The target is the non-specific lipid-transfer protein of spinach (Spinacia oleracea).

Target sequence: GITCGMVSSKLAPCIGYLKGGPLGGGCCGGIKALNAAAATTPDRKTACNCLKSAANAIKGINYGKAAGLPGMCGVHIPYAISPSTNCNAVH

Starting minibinder sequence: SEENEEILRLAREEFERFTDRLLDFHERVEASGRDDERTRRAVRIAEEAFGAQFAIFMTIKKRLSSN

Predicted starting complex, target first:
Amino acid sequence: GITCGMVSSKLAPCIGYLKGGPLGGGCCGGIKALNAAAATTPDRKTACNCLKSAANAIKGINYGKAAGLPGMCGVHIPYAISPSTNCNAVH
Amino acid sequence: SEENEEILRLAREEFERFTDRLLDFHERVEASGRDDERTRRAVRIAEEAFGAQFAIFMTIKKRLSSN
């Protein structure tokens, strides 16, 4: 299974970009690793809830950048990285 | 409770300070131009430590929200 510690560590390289800086070199690798690790619906719901909680806890996240980030990295993530995401709707 | 909400706010502020330290570390590494194995390992260790700090925050949040 996956944990919020692992989820947040995989996306840690992206935090600078999400707060208005340049895209860090490890960010897309982290997103790809998270996507691969979250292979089942329960795992995807867990990852969603972890990222929702992180978005609530970290000041200054640009949610427009967060929404575009999976596409920039060539990865499909079935939910928005946002404090308002409905993770129960994730399949 | 109001007390639990204050404790949660303090825990969130501590996590935010750790987040800022990670950002500063990332910026310093990028400014250095270093990309050797030792530097990459240090960055991964810092990112794993960030994950552990977030897990601590989530544990606090869960415990306080259940009471």

All structures and binding outcomes described here come from computation rather than measurement.

The first variant carries p.Leu23Val in helix 1 of the binder, where leucine rests against target Ile15 and Lys19. The predicted effect is positive, and this variant becomes the working design. Valine keeps Ile15 and meets target Gly16 in place of Lys19. Binder His26 gains contact with target Ala12 and Pro13, and binder Glu16 hydrogen-bonds to the target Lys59 backbone. The shorter side chain may let helix 1 settle closer to the target.

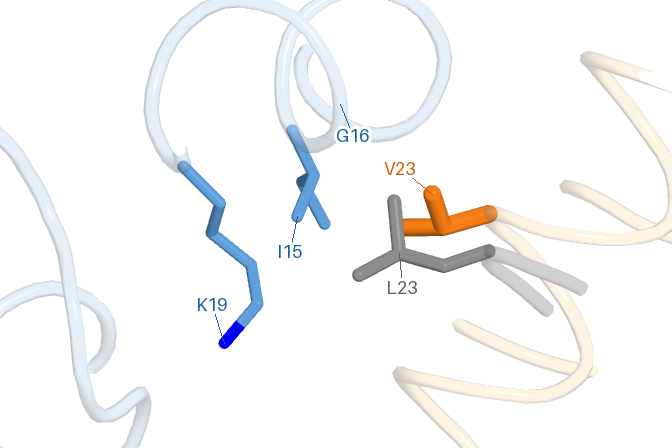
The p.Leu23Val site with target Ile15, Gly16 and Lys19, showing the old side chain in gray, the new in orange and target residues in blue. Here and below, any dashes link polar atoms that lie close in one sampled model; the text follows the consensus of the predictions, so the two can differ.

In helix 2, p.Glu47Asn replaces a glutamate lying against target Ala12 and Pro13. The predicted effect is neutral, and the working design keeps glutamate. Asparagine makes the same contacts, although binder His26 loses Pro13. A negative charge therefore seems dispensable beside these uncharged target residues.

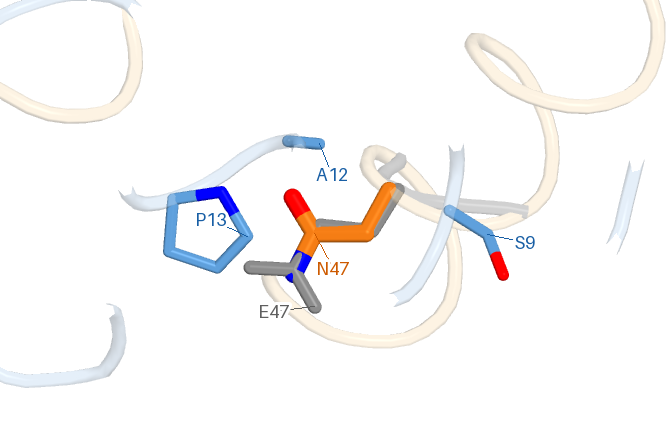
The p.Glu47Asn site with target Ser9, Ala12 and Pro13.

The substitution p.Val23Tyr puts an aromatic ring where valine contacts target Ile15 and Gly16. Its predicted effect is strongly negative, so valine stays. Tyrosine retains only Gly16. Binder His26 loses target Ala12 and Pro13, and binder Glu30 loses a hydrogen bond to the target Gly25 backbone. The ring probably props this stretch of helix 1 away from the target.

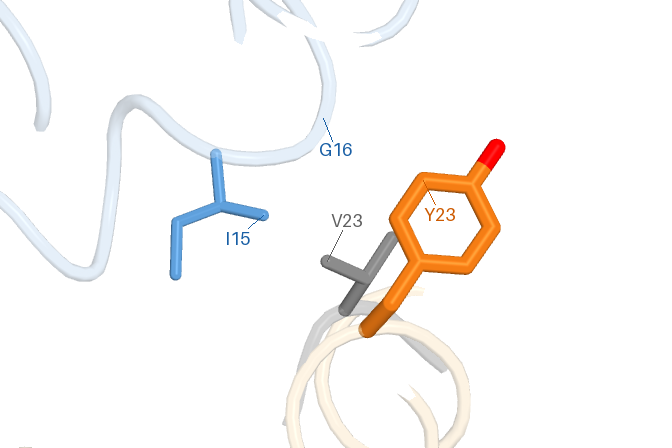
The p.Val23Tyr site with target Ile15 and Gly16.

Binder Phe50, in helix 2, covers target Ser8, Ala12 and Ile15, and the next variant carries p.Phe50Thr. The predicted effect is large and negative, and the substitution is dropped. The binder can no longer be placed reliably on the target. A small, polar threonine presumably cannot replace the broad nonpolar surface with which phenylalanine spans this target helix.

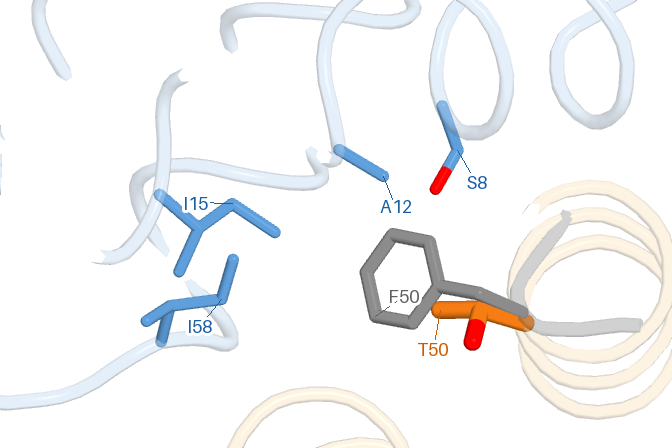
The p.Phe50Thr site with target Ser8, Ala12, Ile15 and Ile58.

One turn along, p.Phe54Trp enlarges a ring that sits among target Cys4, Ser8, Ser53 and Ala54. Here the prediction is strongly negative, and phenylalanine is retained. Tryptophan keeps Ser8 and Ala54 and reaches target Cys50, but loses Cys4 and Ser53. A salt bridge between binder Glu16 and target Lys19 also disappears. The space between these target helices appears to fit a single ring better than a fused pair.

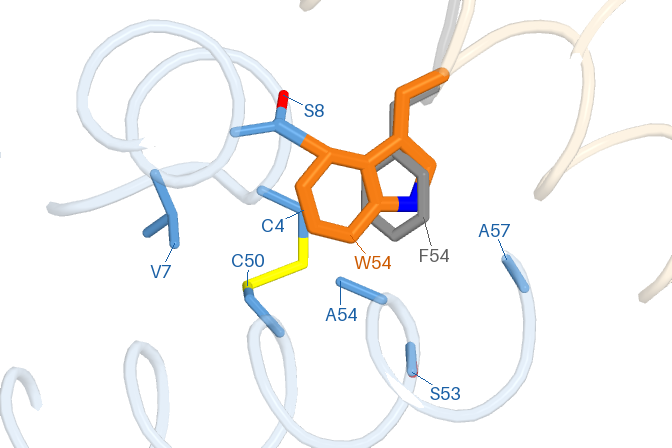
The p.Phe54Trp site with target Cys4, Val7, Ser8, Cys50, Ser53, Ala54 and Ala57.

The next variant combines p.Arg12Gln and p.Glu16Asp in helix 1 with p.Ala55Glu in helix 2. Arg12 hydrogen-bonds to the target Asn56 backbone. Glu16 forms a salt bridge with target Lys19 and lies against target Lys59, bonding to its backbone, while Ala55 only grazes target Gly5. Together they have a positive predicted effect, and all three enter the working design.

Gln12 hydrogen-bonds to the target Ala57 backbone and rests against Lys59, whereas Asp16 only brushes those two residues. Glu55 contacts target Cys4 and Gly5 and hydrogen-bonds to the Gly5 backbone, and binder Phe54 gains Ala57. The new contacts may outweigh the lost salt bridge, but no single substitution can be credited.

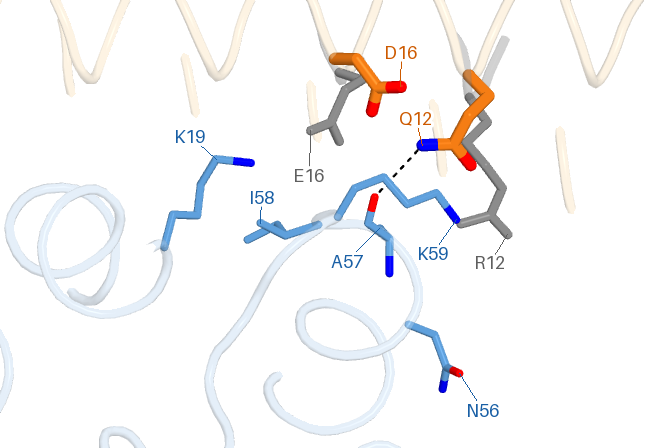
The p.Glu16Asp and p.Arg12Gln sites with target Lys19, Asn56, Ala57, Ile58 and Lys59.

With p.Glu47Lys, the charge is reversed on the binder side chain that meets target Ala12 and Pro13. The predicted effect is negative, and the working design is unchanged. Lysine keeps Pro13 but trades Ala12 for target Ser9, and binder Phe54 loses target Ala57. Since neutral asparagine is tolerated, the cost probably comes from lysine's length or positive charge rather than from removal of the acid.

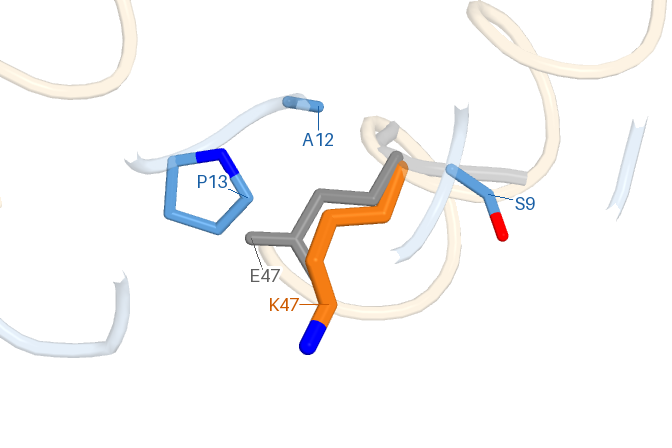
The p.Glu47Lys site with target Ser9, Ala12 and Pro13.

Another variant brings together p.Asp20Glu, p.Val23Gln and p.Phe57Tyr. Beforehand, Asp20 is in marginal contact with target Lys19, Val23 meets target Ile15 and Gly16, and Phe57 lies against target Ala57. The combination has a negative predicted effect and is set aside. Glu20 forms a salt bridge with Lys19, and Gln23 hydrogen-bonds to that lysine, keeping Ile15 but losing Gly16. Tyr57 keeps Ala57, and binder Glu55 adds a hydrogen bond to the target Cys4 backbone. These polar bonds may not compensate for losing valine's compact fit, although the substitutions cannot be separated.

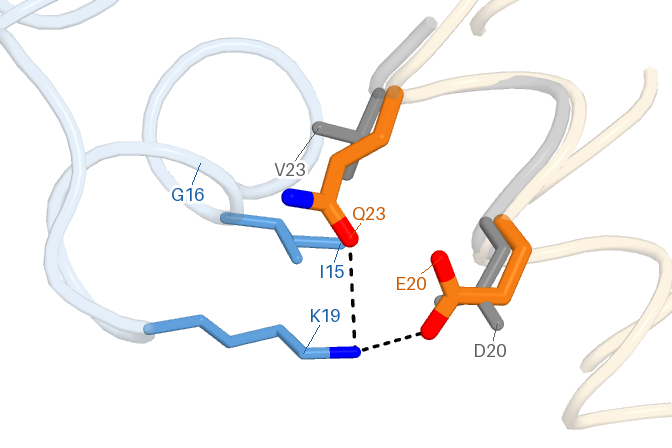
The p.Val23Gln and p.Asp20Glu sites with target Ile15, Gly16 and Lys19.

Next come p.Phe15Trp, p.Glu48Met and p.Phe50Val, in one variant. Phe15 contacts target Ala57 and Ile58, Glu48 skims target Ser9, and Phe50 spans target Ser8, Ala12 and Ile15. The prediction is negative, and none is carried forward. Trp15 keeps both contacts and adds a hydrogen bond to the Ala57 backbone, while Met48 remains peripheral. Val50 reaches only Ala12, binder His26 loses Ala12, and binder Phe54 loses Ala57. Given the threonine result, the smaller residue at position 50 is a plausible cause.

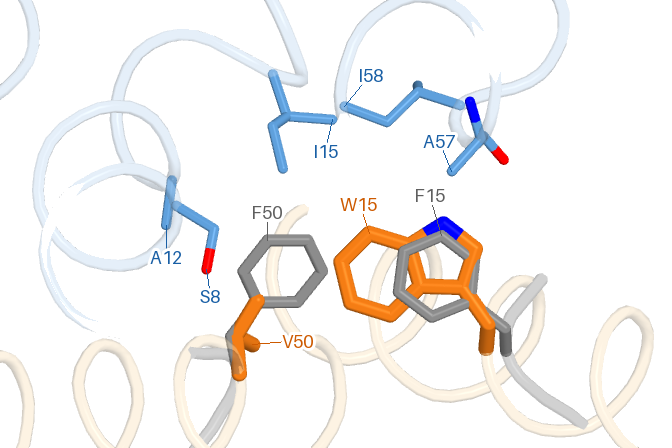
The p.Phe50Val and p.Phe15Trp sites with target Ser8, Ala12, Ile15, Ala57 and Ile58.

A further variant joins p.Val23Tyr with p.Glu47His and p.Gly51His. Val23 contacts target Ile15 and Gly16, Glu47 contacts target Ala12 and Pro13, and Gly51 lies just within reach of target Gly5, Ser8 and Ser9. A strongly negative predicted effect leaves the working design as it is. No dependable binding arrangement emerges. Tyr23 is already costly alone, and histidine may crowd the space that Gly51 leaves open, but neither histidine is tested separately.

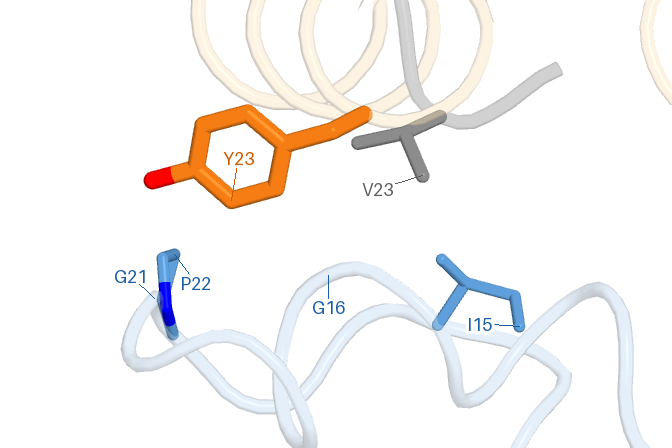
The p.Val23Tyr site with target Ile15, Gly16, Gly21 and Pro22.

The substitutions p.Phe15Lys, p.His26Asn and p.Met58Leu are made together. Phe15 rests against target Ala57 and Ile58, His26 against target Ala12 and Pro13, and Met58 against target Cys4 and Ser53. Their joint predicted effect is negative, and they are discarded. Lys15 contacts Ala57 and hydrogen-bonds to its backbone but loses Ile58, and Asn26 hardly reaches Ala12 and Pro13. Leu58 keeps methionine's contacts, yet binder Phe54 loses Cys4 and Ser53, and binder Glu55 loses Cys4. Thinner packing along both binder helices is the likely reason.

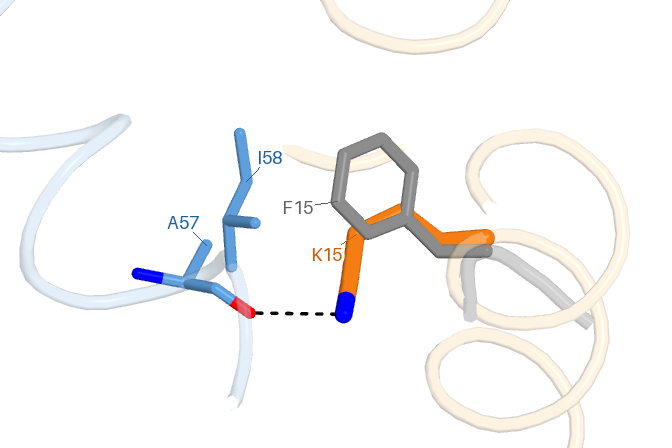
The p.Phe15Lys site with target Ala57 and Ile58.

The single substitution p.Glu47Tyr again replaces the glutamate facing target Ala12 and Pro13. For this variant the predicted effect is negative, and glutamate remains. Tyrosine keeps both contacts, but binder Leu22 and His26 lose Ala12. His26 instead meets target Gly24 and hydrogen-bonds to the target Gly25 backbone, and binder Glu55 bonds to the target Cys4 backbone. The bulky ring may displace helix 1, consistent with the compact asparagine being tolerated here.

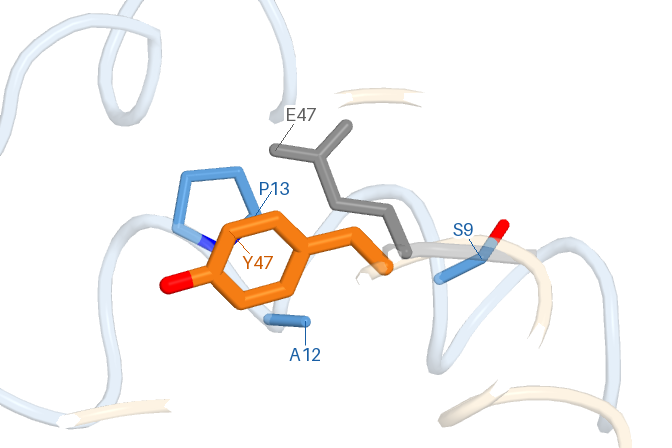
The p.Glu47Tyr site with target Ser9, Ala12 and Pro13.

In the variant with p.Leu22Met, p.Glu30Asp and p.Glu48Tyr, the outgoing Leu22 contacts target Ala12, Glu30 hydrogen-bonds to the target Gly25 backbone, and Glu48 grazes target Ser9. The prediction is essentially unchanged, and the set is not adopted. Met22 only brushes Ala12, Asp30 keeps the Gly25 bond and adds target Gly24, and Tyr48 stays marginal. Binder Glu47 loses Ala12 but gains a hydrogen bond from its backbone to Ser9. These positions seem tolerant, though small gains and losses could be cancelling.

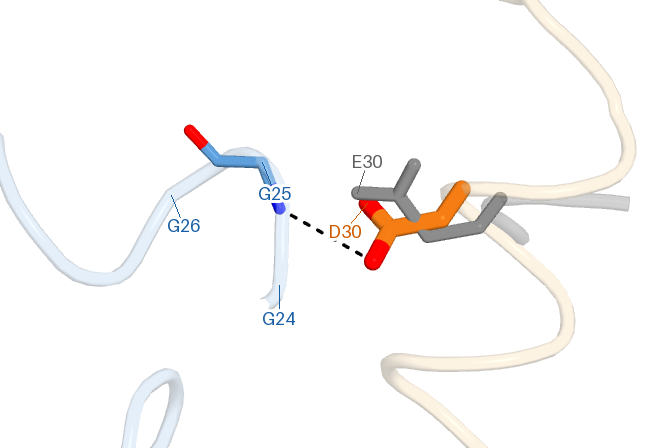
The p.Glu30Asp site with target Gly24, Gly25 and Gly26.

The set p.Leu22Pro, p.Val23Arg and p.Phe57Ala removes three nonpolar side chains, which respectively touch target Ala12, target Ile15 and Gly16, and target Ala57. The predicted effect is strongly negative, and all three are rejected. The modelled complex has no trustworthy arrangement. Proline may distort helix 1, arginine brings bulk and positive charge near target Lys19, and alanine removes a ring from the interface. Any of these could contribute.

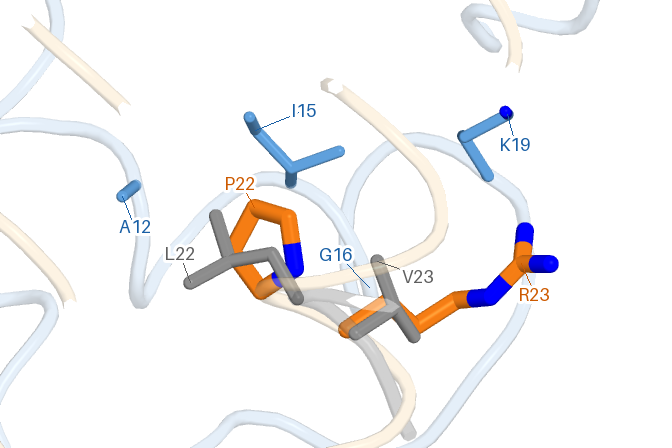
The p.Val23Arg and p.Leu22Pro sites with target Ala12, Ile15, Gly16 and Lys19.

At binder position 30, p.Glu30Lys replaces the glutamate that hydrogen-bonds to the target Gly25 backbone. The predicted effect is negligible, and the working design stands. Lysine loses the bond and only skims target Pro22 and Leu23, while binder His26 loses target Ala12. The bond to this target loop apparently contributes little, perhaps because water can readily replace it.

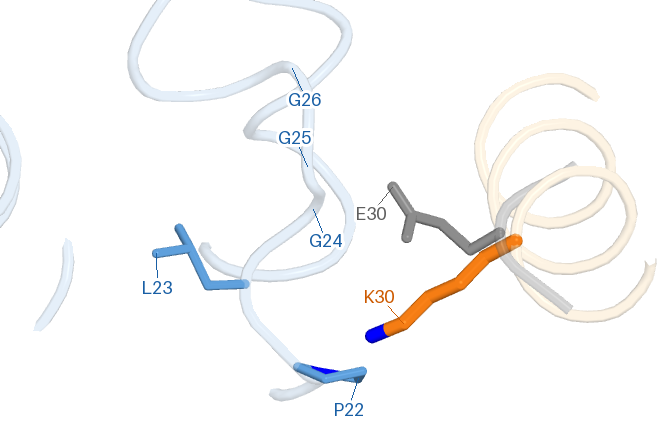
The p.Glu30Lys site with target Pro22, Leu23, Gly24, Gly25 and Gly26.

Binder Gln12 hydrogen-bonds to the target Ala57 backbone and lies against target Lys59, and p.Gln12Pro replaces it. The outcome is a negative predicted effect, so glutamine is kept. Proline makes no consistent target contact, and binder Phe15 loses target Ile58. Binder Asp16 gains contact with Lys59, and binder Glu55 bonds to the target Cys4 backbone. Proline cannot donate a hydrogen bond and tends to disrupt helices, and either property could explain the decline.

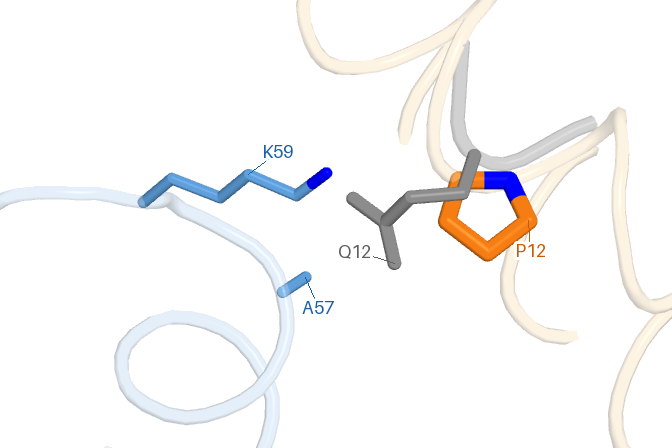
The p.Gln12Pro site with target Ala57 and Lys59.

With p.Glu30Leu, a nonpolar side chain replaces the glutamate bonded to the target Gly25 backbone. The prediction shows no appreciable change, and glutamate is retained. Leucine gives up the bond and rests against target Pro22. Acidic, basic and nonpolar residues thus fare similarly here, suggesting that this edge of the interface demands little.

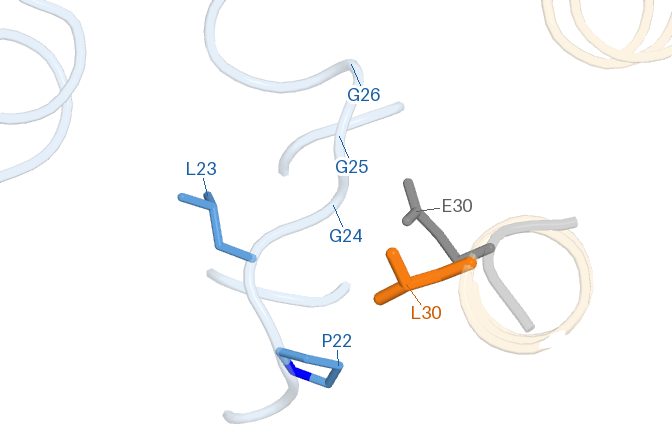
The p.Glu30Leu site with target Pro22, Leu23, Gly24, Gly25 and Gly26.

The best design overall carries p.Arg12Gln, p.Glu16Asp, p.Leu23Val and p.Ala55Glu. Its interface is modelled with confidence, and its predicted binding is far better than that of the starting design.

Final sequence: SEENEEILRLAQEEFDRFTDRLVDFHERVEASGRDDERTRRAVRIAEEAFGAQFEIFMTIKKRLSSN

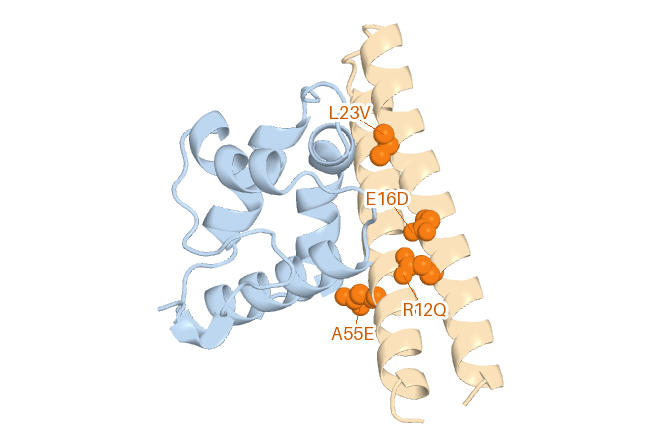
The final complex, with the target in pale blue, the binder in pale orange and the side chains that differ from the start as orange spheres.

Against this target, the predictions favor closely fitted nonpolar side chains at the center of the interface. Binder position 50 favors phenylalanine across target Ser8, Ala12 and Ile15. Position 54 favors phenylalanine over tryptophan among target Cys4, Ser8, Ser53, Ala54 and Ala57, and position 23 favors a compact valine against target Ile15 and Gly16. Binder Phe15, Leu22, His26, Phe57 and Met58 extend this surface, although each is altered only in combination.

Around this center, the predictions favor Gln12 and Glu55, which hydrogen-bond to the target backbone, as a set with Asp16. Position 47 accepts glutamate or asparagine, position 30 tolerates varied chemistry, and position 48 appears peripheral. The predictions argue against small residues at 50, bulky ones at 23, lysine or tyrosine at 47, and proline within helix 1. Extra hydrogen bonds or a salt bridge to target Lys19 do not ensure better predicted binding, and preserving the nonpolar fit appears to matter more.